Researcher: The target is the phosphocarrier protein HPr from Bacillota: MTQRTVTIKTSLDARQAAYFVQTASKFNSEIQVSVEDKKINAKSIMGTIALNMKEGQTATIFADGADEALAVEELAAVLC

The starting antibody Fv, numbered sequentially along each chain, is: VH: EVQLVESGGGLVQPGGSLRLSCAASGFTVSNYPMHWVRQAPGKGLEWVAEFDPNDGKTYYADSVKGRFTISADTSKNTAYLQMNSLRAEDTAVYYCARENLGYGGSGILIGFDYWGQGTLVTVSS VL: DIQMTQSPSSLSASVGDRVTITCRASQSVRTVLAWYQQKPGKAPKLLIYSASTLQSGVPSRFSGSRSGTDFTLTISSLQPEDFATYYCQQQLFVPLTFGQGTKVEIK

The predicted pose of the binder on its target:
Amino acid sequence: MTQRTVTIKTSLDARQAAYFVQTASKFNSEIQVSVEDKKINAKSIMGTIALNMKEGQTATIFADGADEALAVEELAAVLC
Amino acid sequence: EVQLVESGGGLVQPGGSLRLSCAASGFTVSNYPMHWVRQAPGKGLEWVAEFDPNDGKTYYADSVKGRFTISADTSKNTAYLQMNSLRAEDTAVYYCARENLGYGGSGILIGFDYWGQGTLVTVSS
Amino acid sequence: DIQMTQSPSSLSASVGDRVTITCRASQSVRTVLAWYQQKPGKAPKLLIYSASTLQSGVPSRFSGSRSGTDFTLTISSLQPEDFATYYCQQQLFVPLTFGQGTKVEIK
């Protein structure tokens, strides 16, 4: 299991969130994202929208699987 | 099965108003951002407006901002474009399109997967 | 606003030719780009989304690719029904801008 914390550079609207979920869905790992007190499945569009990720917030990406390191790296790049 | 049908186009004088309708069937407009795209005679496609059903926000091209208003009525499964202060350069075929962001499942950016057949708006004295 | 610059504006080709149309974004749109086909008097039809994924029902002679901000639509062997105008559209940032179009005509 691997995790990475990043500062969100640009607030995610619905299509930015859809791009994040599409990116997460490429990986076989189980992936979660945490912002403040909320933790959701990164492969869920409605969960990701519900995080309401805003510029300047801190997000932590958790990945568990064979491709966990690449997943965390790519998803961090989407957010920053 | 998915179908979009535009209506409300016609001839109008400069400064006039028209309301376009986009009746949807085979899906619910509450699950898809709805868009208007126009095409002037012999010209390319121009994005005009978006209604996002997730938060009710609207977005407009600079060329129509302040004059056009997009809305949707989920009880009628219909999107609308209210066009005010019309100008000759607004003359175009107006298409409605739905955007598929995968709101009902995993997020898949498919874009504008279904379009209506268009309705012609002519702005002329 | 993101400008989408298509080239060429038009081309003439024969049935069986390989046709390539390019689209350049003025800044990164990642992979969030669609290609549409439009025939005279008809609504646009989605061909490709996410730069390279074929929409259901689209013939496999159509393909899309991306290199940075450069996107390419390829028709591997042009068919009579492929004479149309093609548009790219970036779908990541509002306004969701289109390229100016490429008309593909019979030679």

Modeller: All structures and binding outcomes here are computed predictions, not measurements.

Researcher: The first candidate combines heavy Glu50Asp with light Gln91Tyr. Glu50, in CDR-H2, forms a salt bridge with the target's Arg15, which Gln91, in CDR-L3, only grazes. Would it bind more strongly or more weakly?

Modeller: More strongly, the predictions suggest, so it becomes the current lead. Asp50 keeps the bridge and Tyr91 remains peripheral. Heavy His35 gains a hydrogen bond to Arg15, and light Arg30 one to the target's Val78 backbone, though some heavy-chain packing goes. The shorter acid may seat Arg15 better, but neither change can be credited alone.

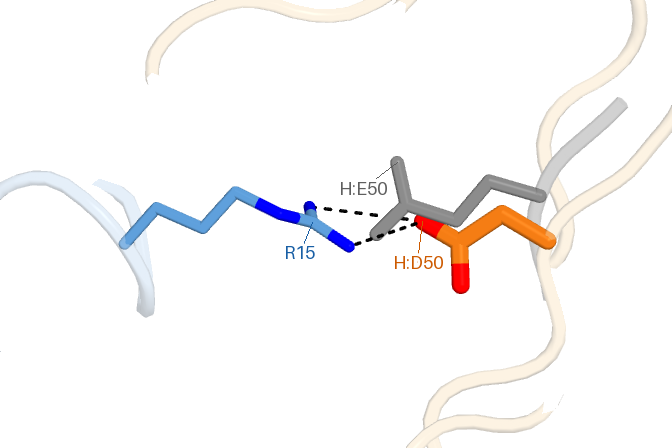
Heavy Glu50Asp beside Arg15, with the old side chain gray, the new one orange and the target blue. Throughout, dashed lines are the polar contacts of just the one model drawn; the text counts only contacts that most of the models share.

Researcher: Heavy Glu99, in CDR-H3, also pairs with Arg15. Does Glu99Trp strengthen or weaken the complex?

Modeller: It is predicted to weaken it greatly, and no reliable pose emerges. A bulky, neutral ring probably crowds the arginine while leaving its charge less well compensated.

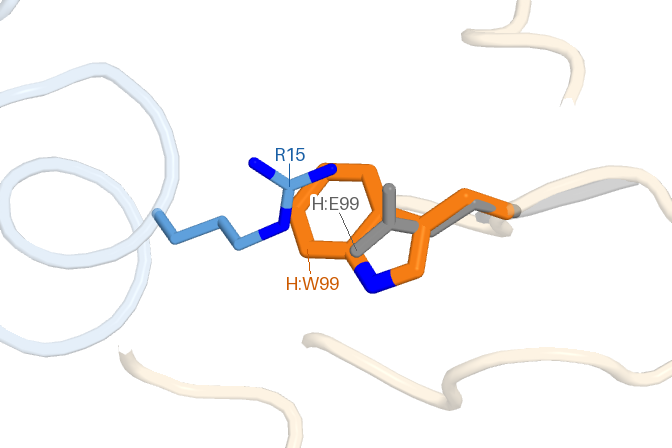
Heavy Glu99Trp, laid onto the earlier design's pose, beside the target's Arg15.

Researcher: Next come heavy Leu109His and light Tyr91Phe. Leu109, in CDR-H3, rests against the target's Arg15, Ala18 and Tyr19, and its backbone hydrogen-bonds to Gln22. Tyr91 skims Arg15. Pick the word for binding: stronger or weaker?

Modeller: Much weaker, by prediction, with no trustworthy placement on the target. Polar histidine may suit that greasy patch poorly, but losing the tyrosine hydroxyl could also matter.

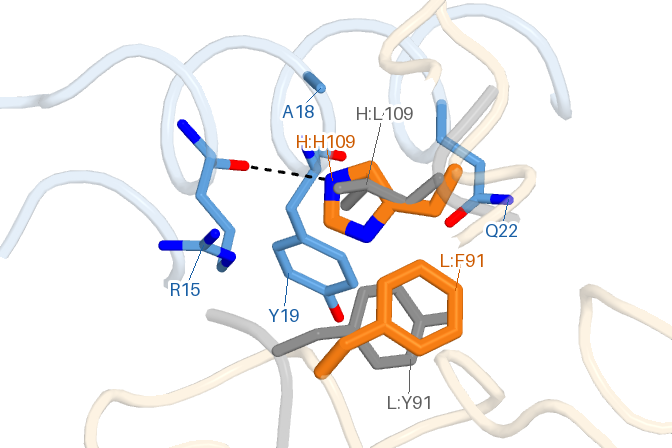
Heavy Leu109His and light Tyr91Phe with the target's Arg15, Ala18, Tyr19 and Gln22.

Researcher: What happens to binding when that same heavy leucine changes alone, as Leu109Glu?

Modeller: It is expected to drop sharply. Glu109 still lies against Ala18 and Tyr19 but loses Arg15 and Gln22, while light Ser50 picks up a hydrogen bond to Gln22. Burying a carboxylate against nonpolar surface is probably costly.

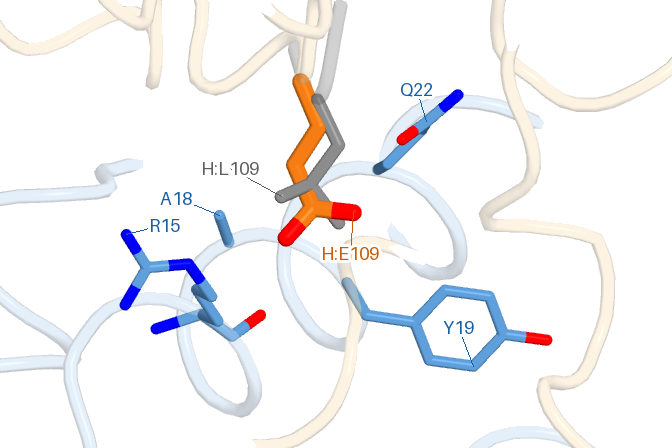
Heavy Leu109Glu with the target's Arg15, Ala18, Tyr19 and Gln22.

Researcher: Light Arg30, in CDR-L1, lies against the target's Tyr19 and Val78 and hydrogen-bonds to the Val78 backbone. Would Arg30His make a stronger or weaker binder?

Modeller: Weaker, it seems from the prediction. His30 keeps Tyr19 but loses Val78 altogether, presumably because it lacks arginine's reach.

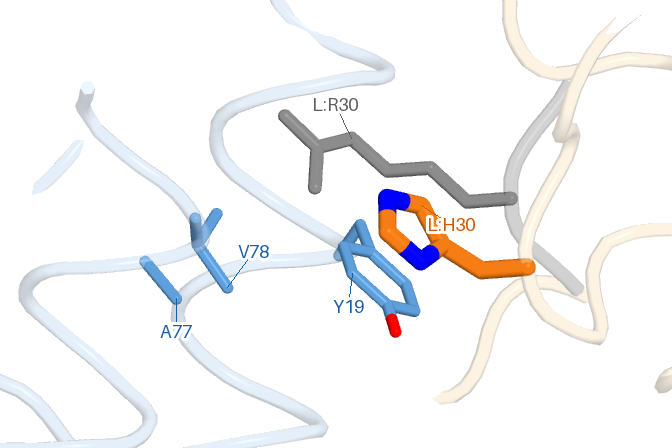
Light Arg30His near the target's Tyr19, Ala77 and Val78.

Researcher: In CDR-L3, light Tyr91 brushes Arg15, and Leu92 sits against the target's Arg15 and Gln16. Does Tyr91Trp with Leu92Phe strengthen or weaken the complex?

Modeller: It weakens the modelled complex. Trp91 packs against Arg15 and adds a backbone hydrogen bond to it, and Phe92 meets Gln16 and Tyr19. However, the pose shifts: heavy Leu109 and light Arg30 lose their hydrogen bonds, and light Val32 leaves Tyr19. The larger rings may gain local contact at their neighbours' expense.

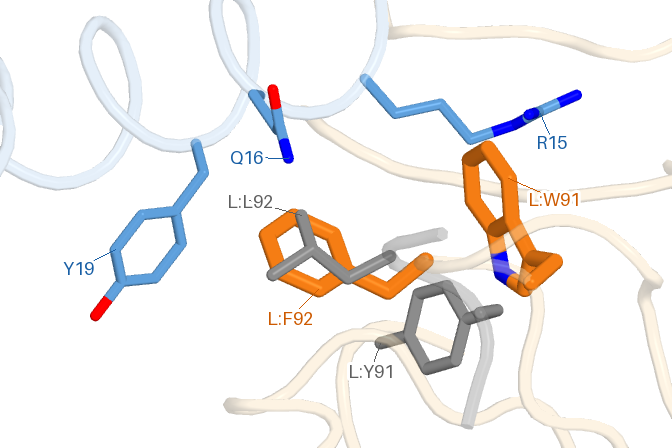
Light Tyr91Trp and Leu92Phe with the target's Arg15, Gln16 and Tyr19.

Researcher: Now heavy Glu99Trp comes with light Val94Pro. Glu99 bridges to Arg15, while Val94, in CDR-L3, hardly reaches it. Stronger or weaker?

Modeller: Far weaker in the prediction, with no dependable pose. Glu99Trp does this by itself, so we learn little about the proline.

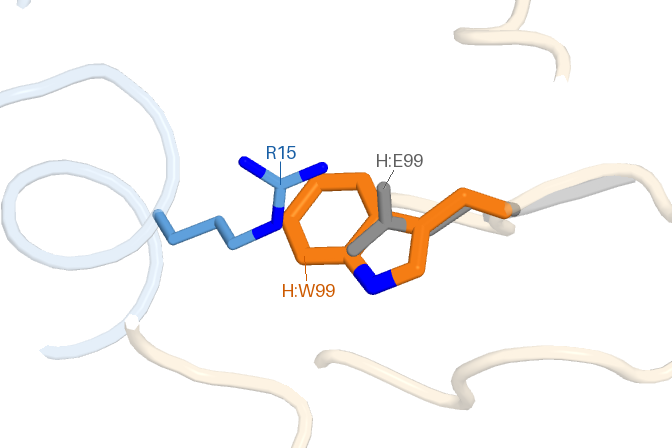
Heavy Glu99Trp, overlaid on the earlier design's pose, next to the target's Arg15.

Researcher: What happens to binding with only light Val94Leu, at that same fringe of Arg15?

Modeller: Predicted binding goes up, making this the current lead. Leu94 only brushes the target's Asp13 and Arg15, and light Leu96 loses its packing against Arg15. These contacts don't explain the gain.

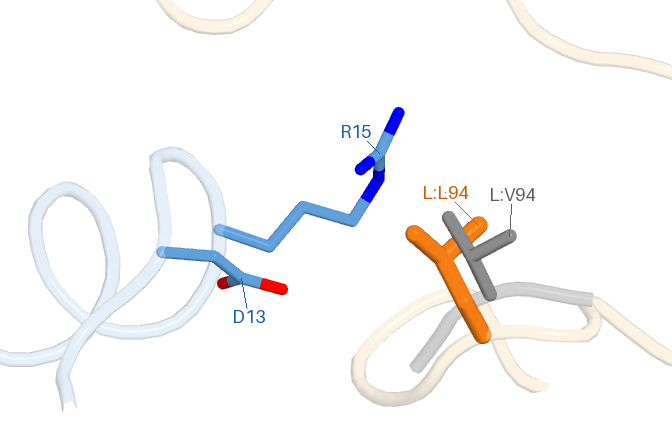
Light Val94Leu near the target's Asp13 and Arg15.

Researcher: Light Tyr91 still just grazes Arg15. Would Tyr91Trp alone give a stronger or weaker binder?

Modeller: A much weaker one, according to the prediction. Trp91 again packs against Arg15 and bonds to it through the backbone, and heavy Ile108 gains the target's Val21, Gln22 and Ile45. But heavy His35 and Leu109 lose Arg15, and heavy Tyr103 loses Ile45. The indole probably disturbs the arrangement around the arginine.

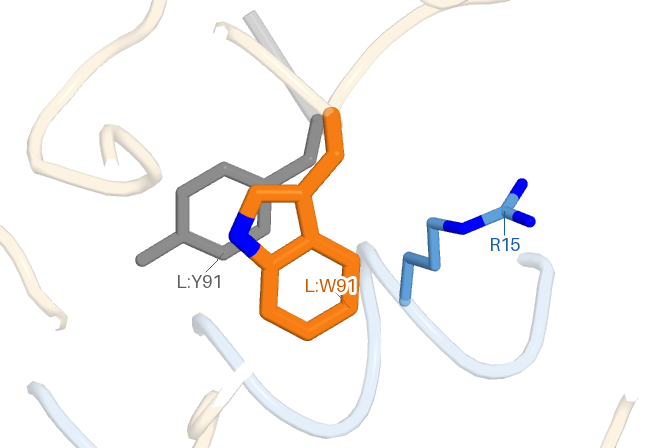
Light Tyr91Trp beside the target's Arg15.

Researcher: Heavy Tyr103, in CDR-H3, covers the target's Ala14, Ile45, Met46 and Ile49. Does Tyr103Asp strengthen or weaken the complex?

Modeller: It weakens it severely in the prediction, leaving the pose uncertain. That patch is hydrophobic, and a small charged group is unlikely to replace a broad ring there.

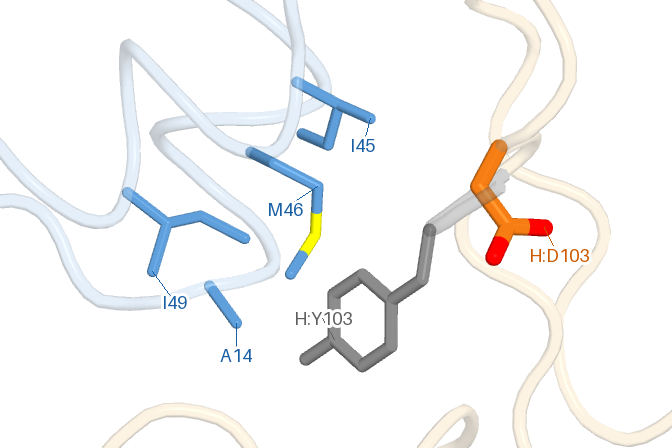
Heavy Tyr103Asp with the target's Ala14, Ile45, Met46 and Ile49.

Researcher: Its neighbour, heavy Gly102, makes only glancing contact with Ile45. Which word fits Gly102Thr, stronger or weaker?

Modeller: Weaker, as computed. Thr102 adds no real contact, and Tyr103 slips off Ile45. Glycine may allow a loop shape that positions the tyrosine.

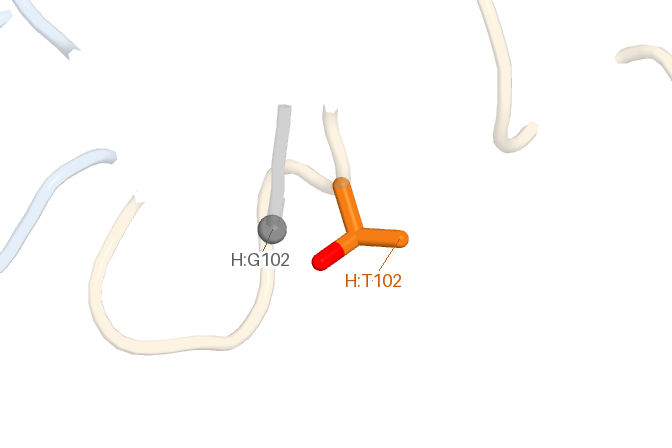
Heavy Gly102Thr, with no target residue close enough to be drawn.

Researcher: Heavy Leu101, in the same loop, nestles against the target's Ala14, Arg15 and Ala18. What happens to binding with Leu101His?

Modeller: It is predicted to fall steeply. His101 keeps the alanines but loses Arg15, although light Tyr91 and Leu96 gain contact with that arginine. A polar ring is probably a poor partner for the alanine methyl groups.

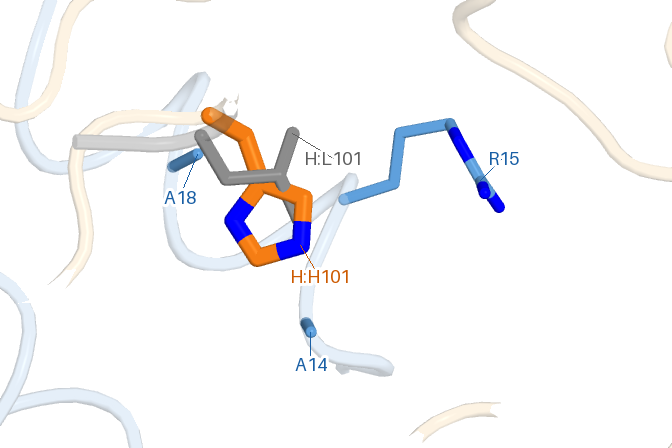
Heavy Leu101His with the target's Ala14, Arg15 and Ala18.

Researcher: In the current lead, light Arg30 leans on Tyr19. Would Arg30Leu bind more strongly or more weakly?

Modeller: Far more weakly, the prediction suggests, and no convincing pose is found. Since histidine also loses ground, arginine's length or charge may matter here.

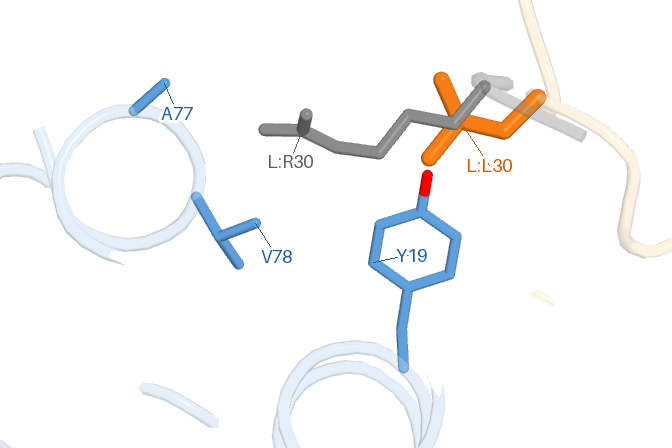
Light Arg30Leu near the target's Tyr19, Ala77 and Val78.

Researcher: Heavy Pro33, in CDR-H1, is only just in touch with Arg15. Does Pro33Gln strengthen or weaken the complex?

Modeller: It strengthens the predicted complex and becomes the current lead. Gln33 merely skims the target's Ala14, but heavy Asn54 now meets Met46, and heavy Ile108 meets Val21 and Gln22. Heavy Leu101 and Leu109 give up Arg15, and Leu109 loses its backbone bond to Gln22. The benefit looks indirect, perhaps from the loops resettling without proline.

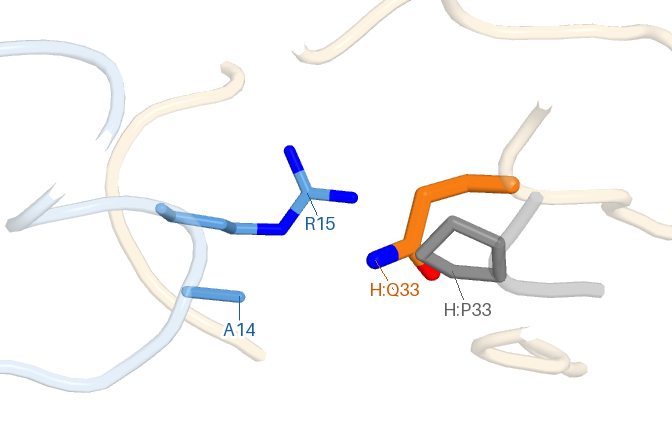
Heavy Pro33Gln near the target's Ala14 and Arg15.

Researcher: Next are heavy Glu99Asp and Gly102Ser, where Glu99 pairs with Arg15 and Gly102 grazes Ile45. Stronger or weaker?

Modeller: Weaker, by prediction. Asp99 keeps its salt bridge and heavy Gln33 gains a hydrogen bond to Arg15, but heavy Asp50 loses its bridge. Ser102 stays marginal, and Tyr103 leaves Ile45, as it does with threonine. Either change could be responsible.

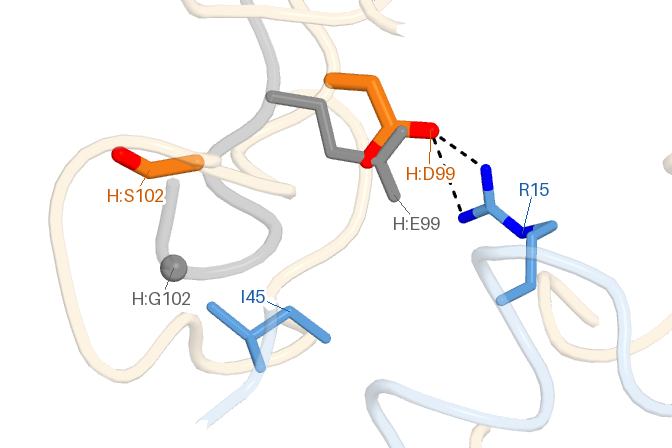
Heavy Glu99Asp and Gly102Ser with the target's Arg15 and Ile45.

Researcher: Heavy Asp50 is salt-bridged to Arg15 in the current lead. What happens to binding with Asp50His?

Modeller: It is expected to go down sharply. His50 scarcely contacts Arg15, and heavy Ile108 leaves Val21 and Gln22. Hydrogen bonds from heavy Gln33 to Arg15 and from the Leu109 backbone to Gln22 apparently cannot replace the charge pairing.

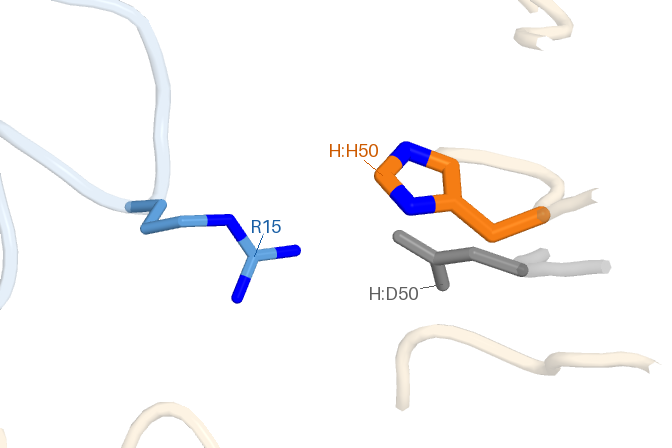
Heavy Asp50His beside the target's Arg15.

Researcher: Heavy Leu109 now rests on Ala18, Tyr19 and Gln22, and light Phe93, in CDR-L3, on Gln16. Would Leu109Phe with Phe93Trp make a stronger or weaker binder?

Modeller: Neither; predicted binding seems equivalent, so the current lead stands. Phe109 keeps leucine's contacts, adding Arg15 and a backbone bond to Gln22, while Trp93 stays on Gln16. Heavy Gln33 bonds to Arg15, but heavy Ile108 loses Val21 and Gln22. Gains and losses may cancel.

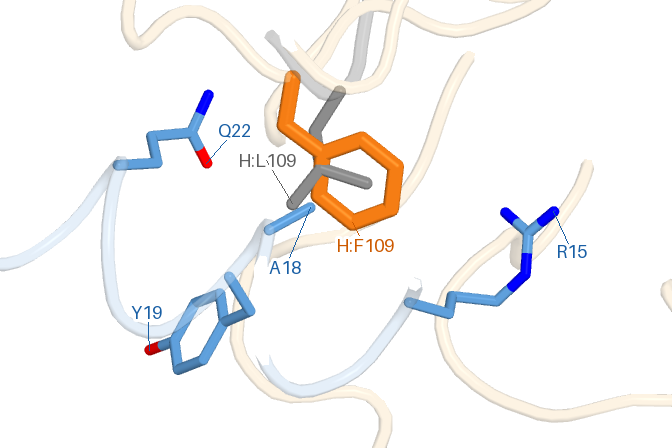
Heavy Leu109Phe with the target's Arg15, Ala18, Tyr19 and Gln22.

Researcher: Which design is best overall?

Modeller: The one carrying heavy Pro33Gln and Glu50Asp with light Gln91Tyr and Val94Leu. It is predicted to bind far better than the start, with a confidently modelled interface: VH: EVQLVESGGGLVQPGGSLRLSCAASGFTVSNYQMHWVRQAPGKGLEWVADFDPNDGKTYYADSVKGRFTISADTSKNTAYLQMNSLRAEDTAVYYCARENLGYGGSGILIGFDYWGQGTLVTVSS VL: DIQMTQSPSSLSASVGDRVTITCRASQSVRTVLAWYQQKPGKAPKLLIYSASTLQSGVPSRFSGSRSGTDFTLTISSLQPEDFATYYCQQYLFLPLTFGQGTKVEIK

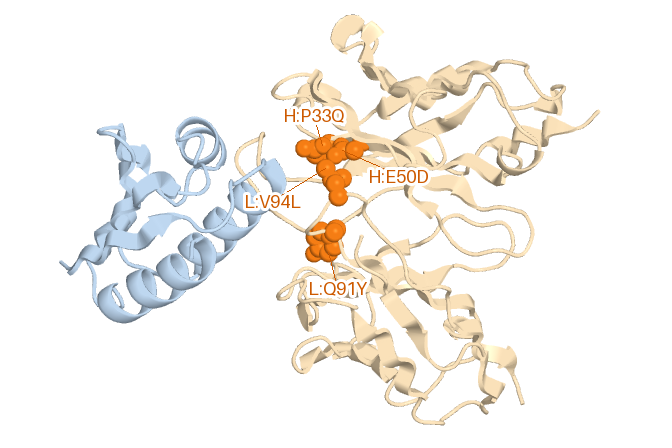
The final complex, with the target pale blue, the binder pale orange and side chains that differ from the start as orange spheres.

Researcher: What does this target want from a binder?

Modeller: The predictions favor acids around its Arg15, namely heavy Asp50 and Glu99. They favor hydrophobic cover on its helices: heavy Leu101 on Ala14 and Ala18, Tyr103 on Ile45, Met46 and Ile49, and leucine or perhaps phenylalanine at heavy 109 on Ala18 and Tyr19. On the light chain, they favor Arg30 reaching across Tyr19 toward Val78, with Leu92 and Phe93 against Gln16. At the margins they prefer heavy Gln33 and Gly102 and light Leu94, probably for indirect reasons.

They argue against removing either acid, putting charged or polar replacements on the hydrophobic patches, shortening light Arg30, or placing tryptophan at light 91, where added contact with Arg15 comes with weaker predicted binding.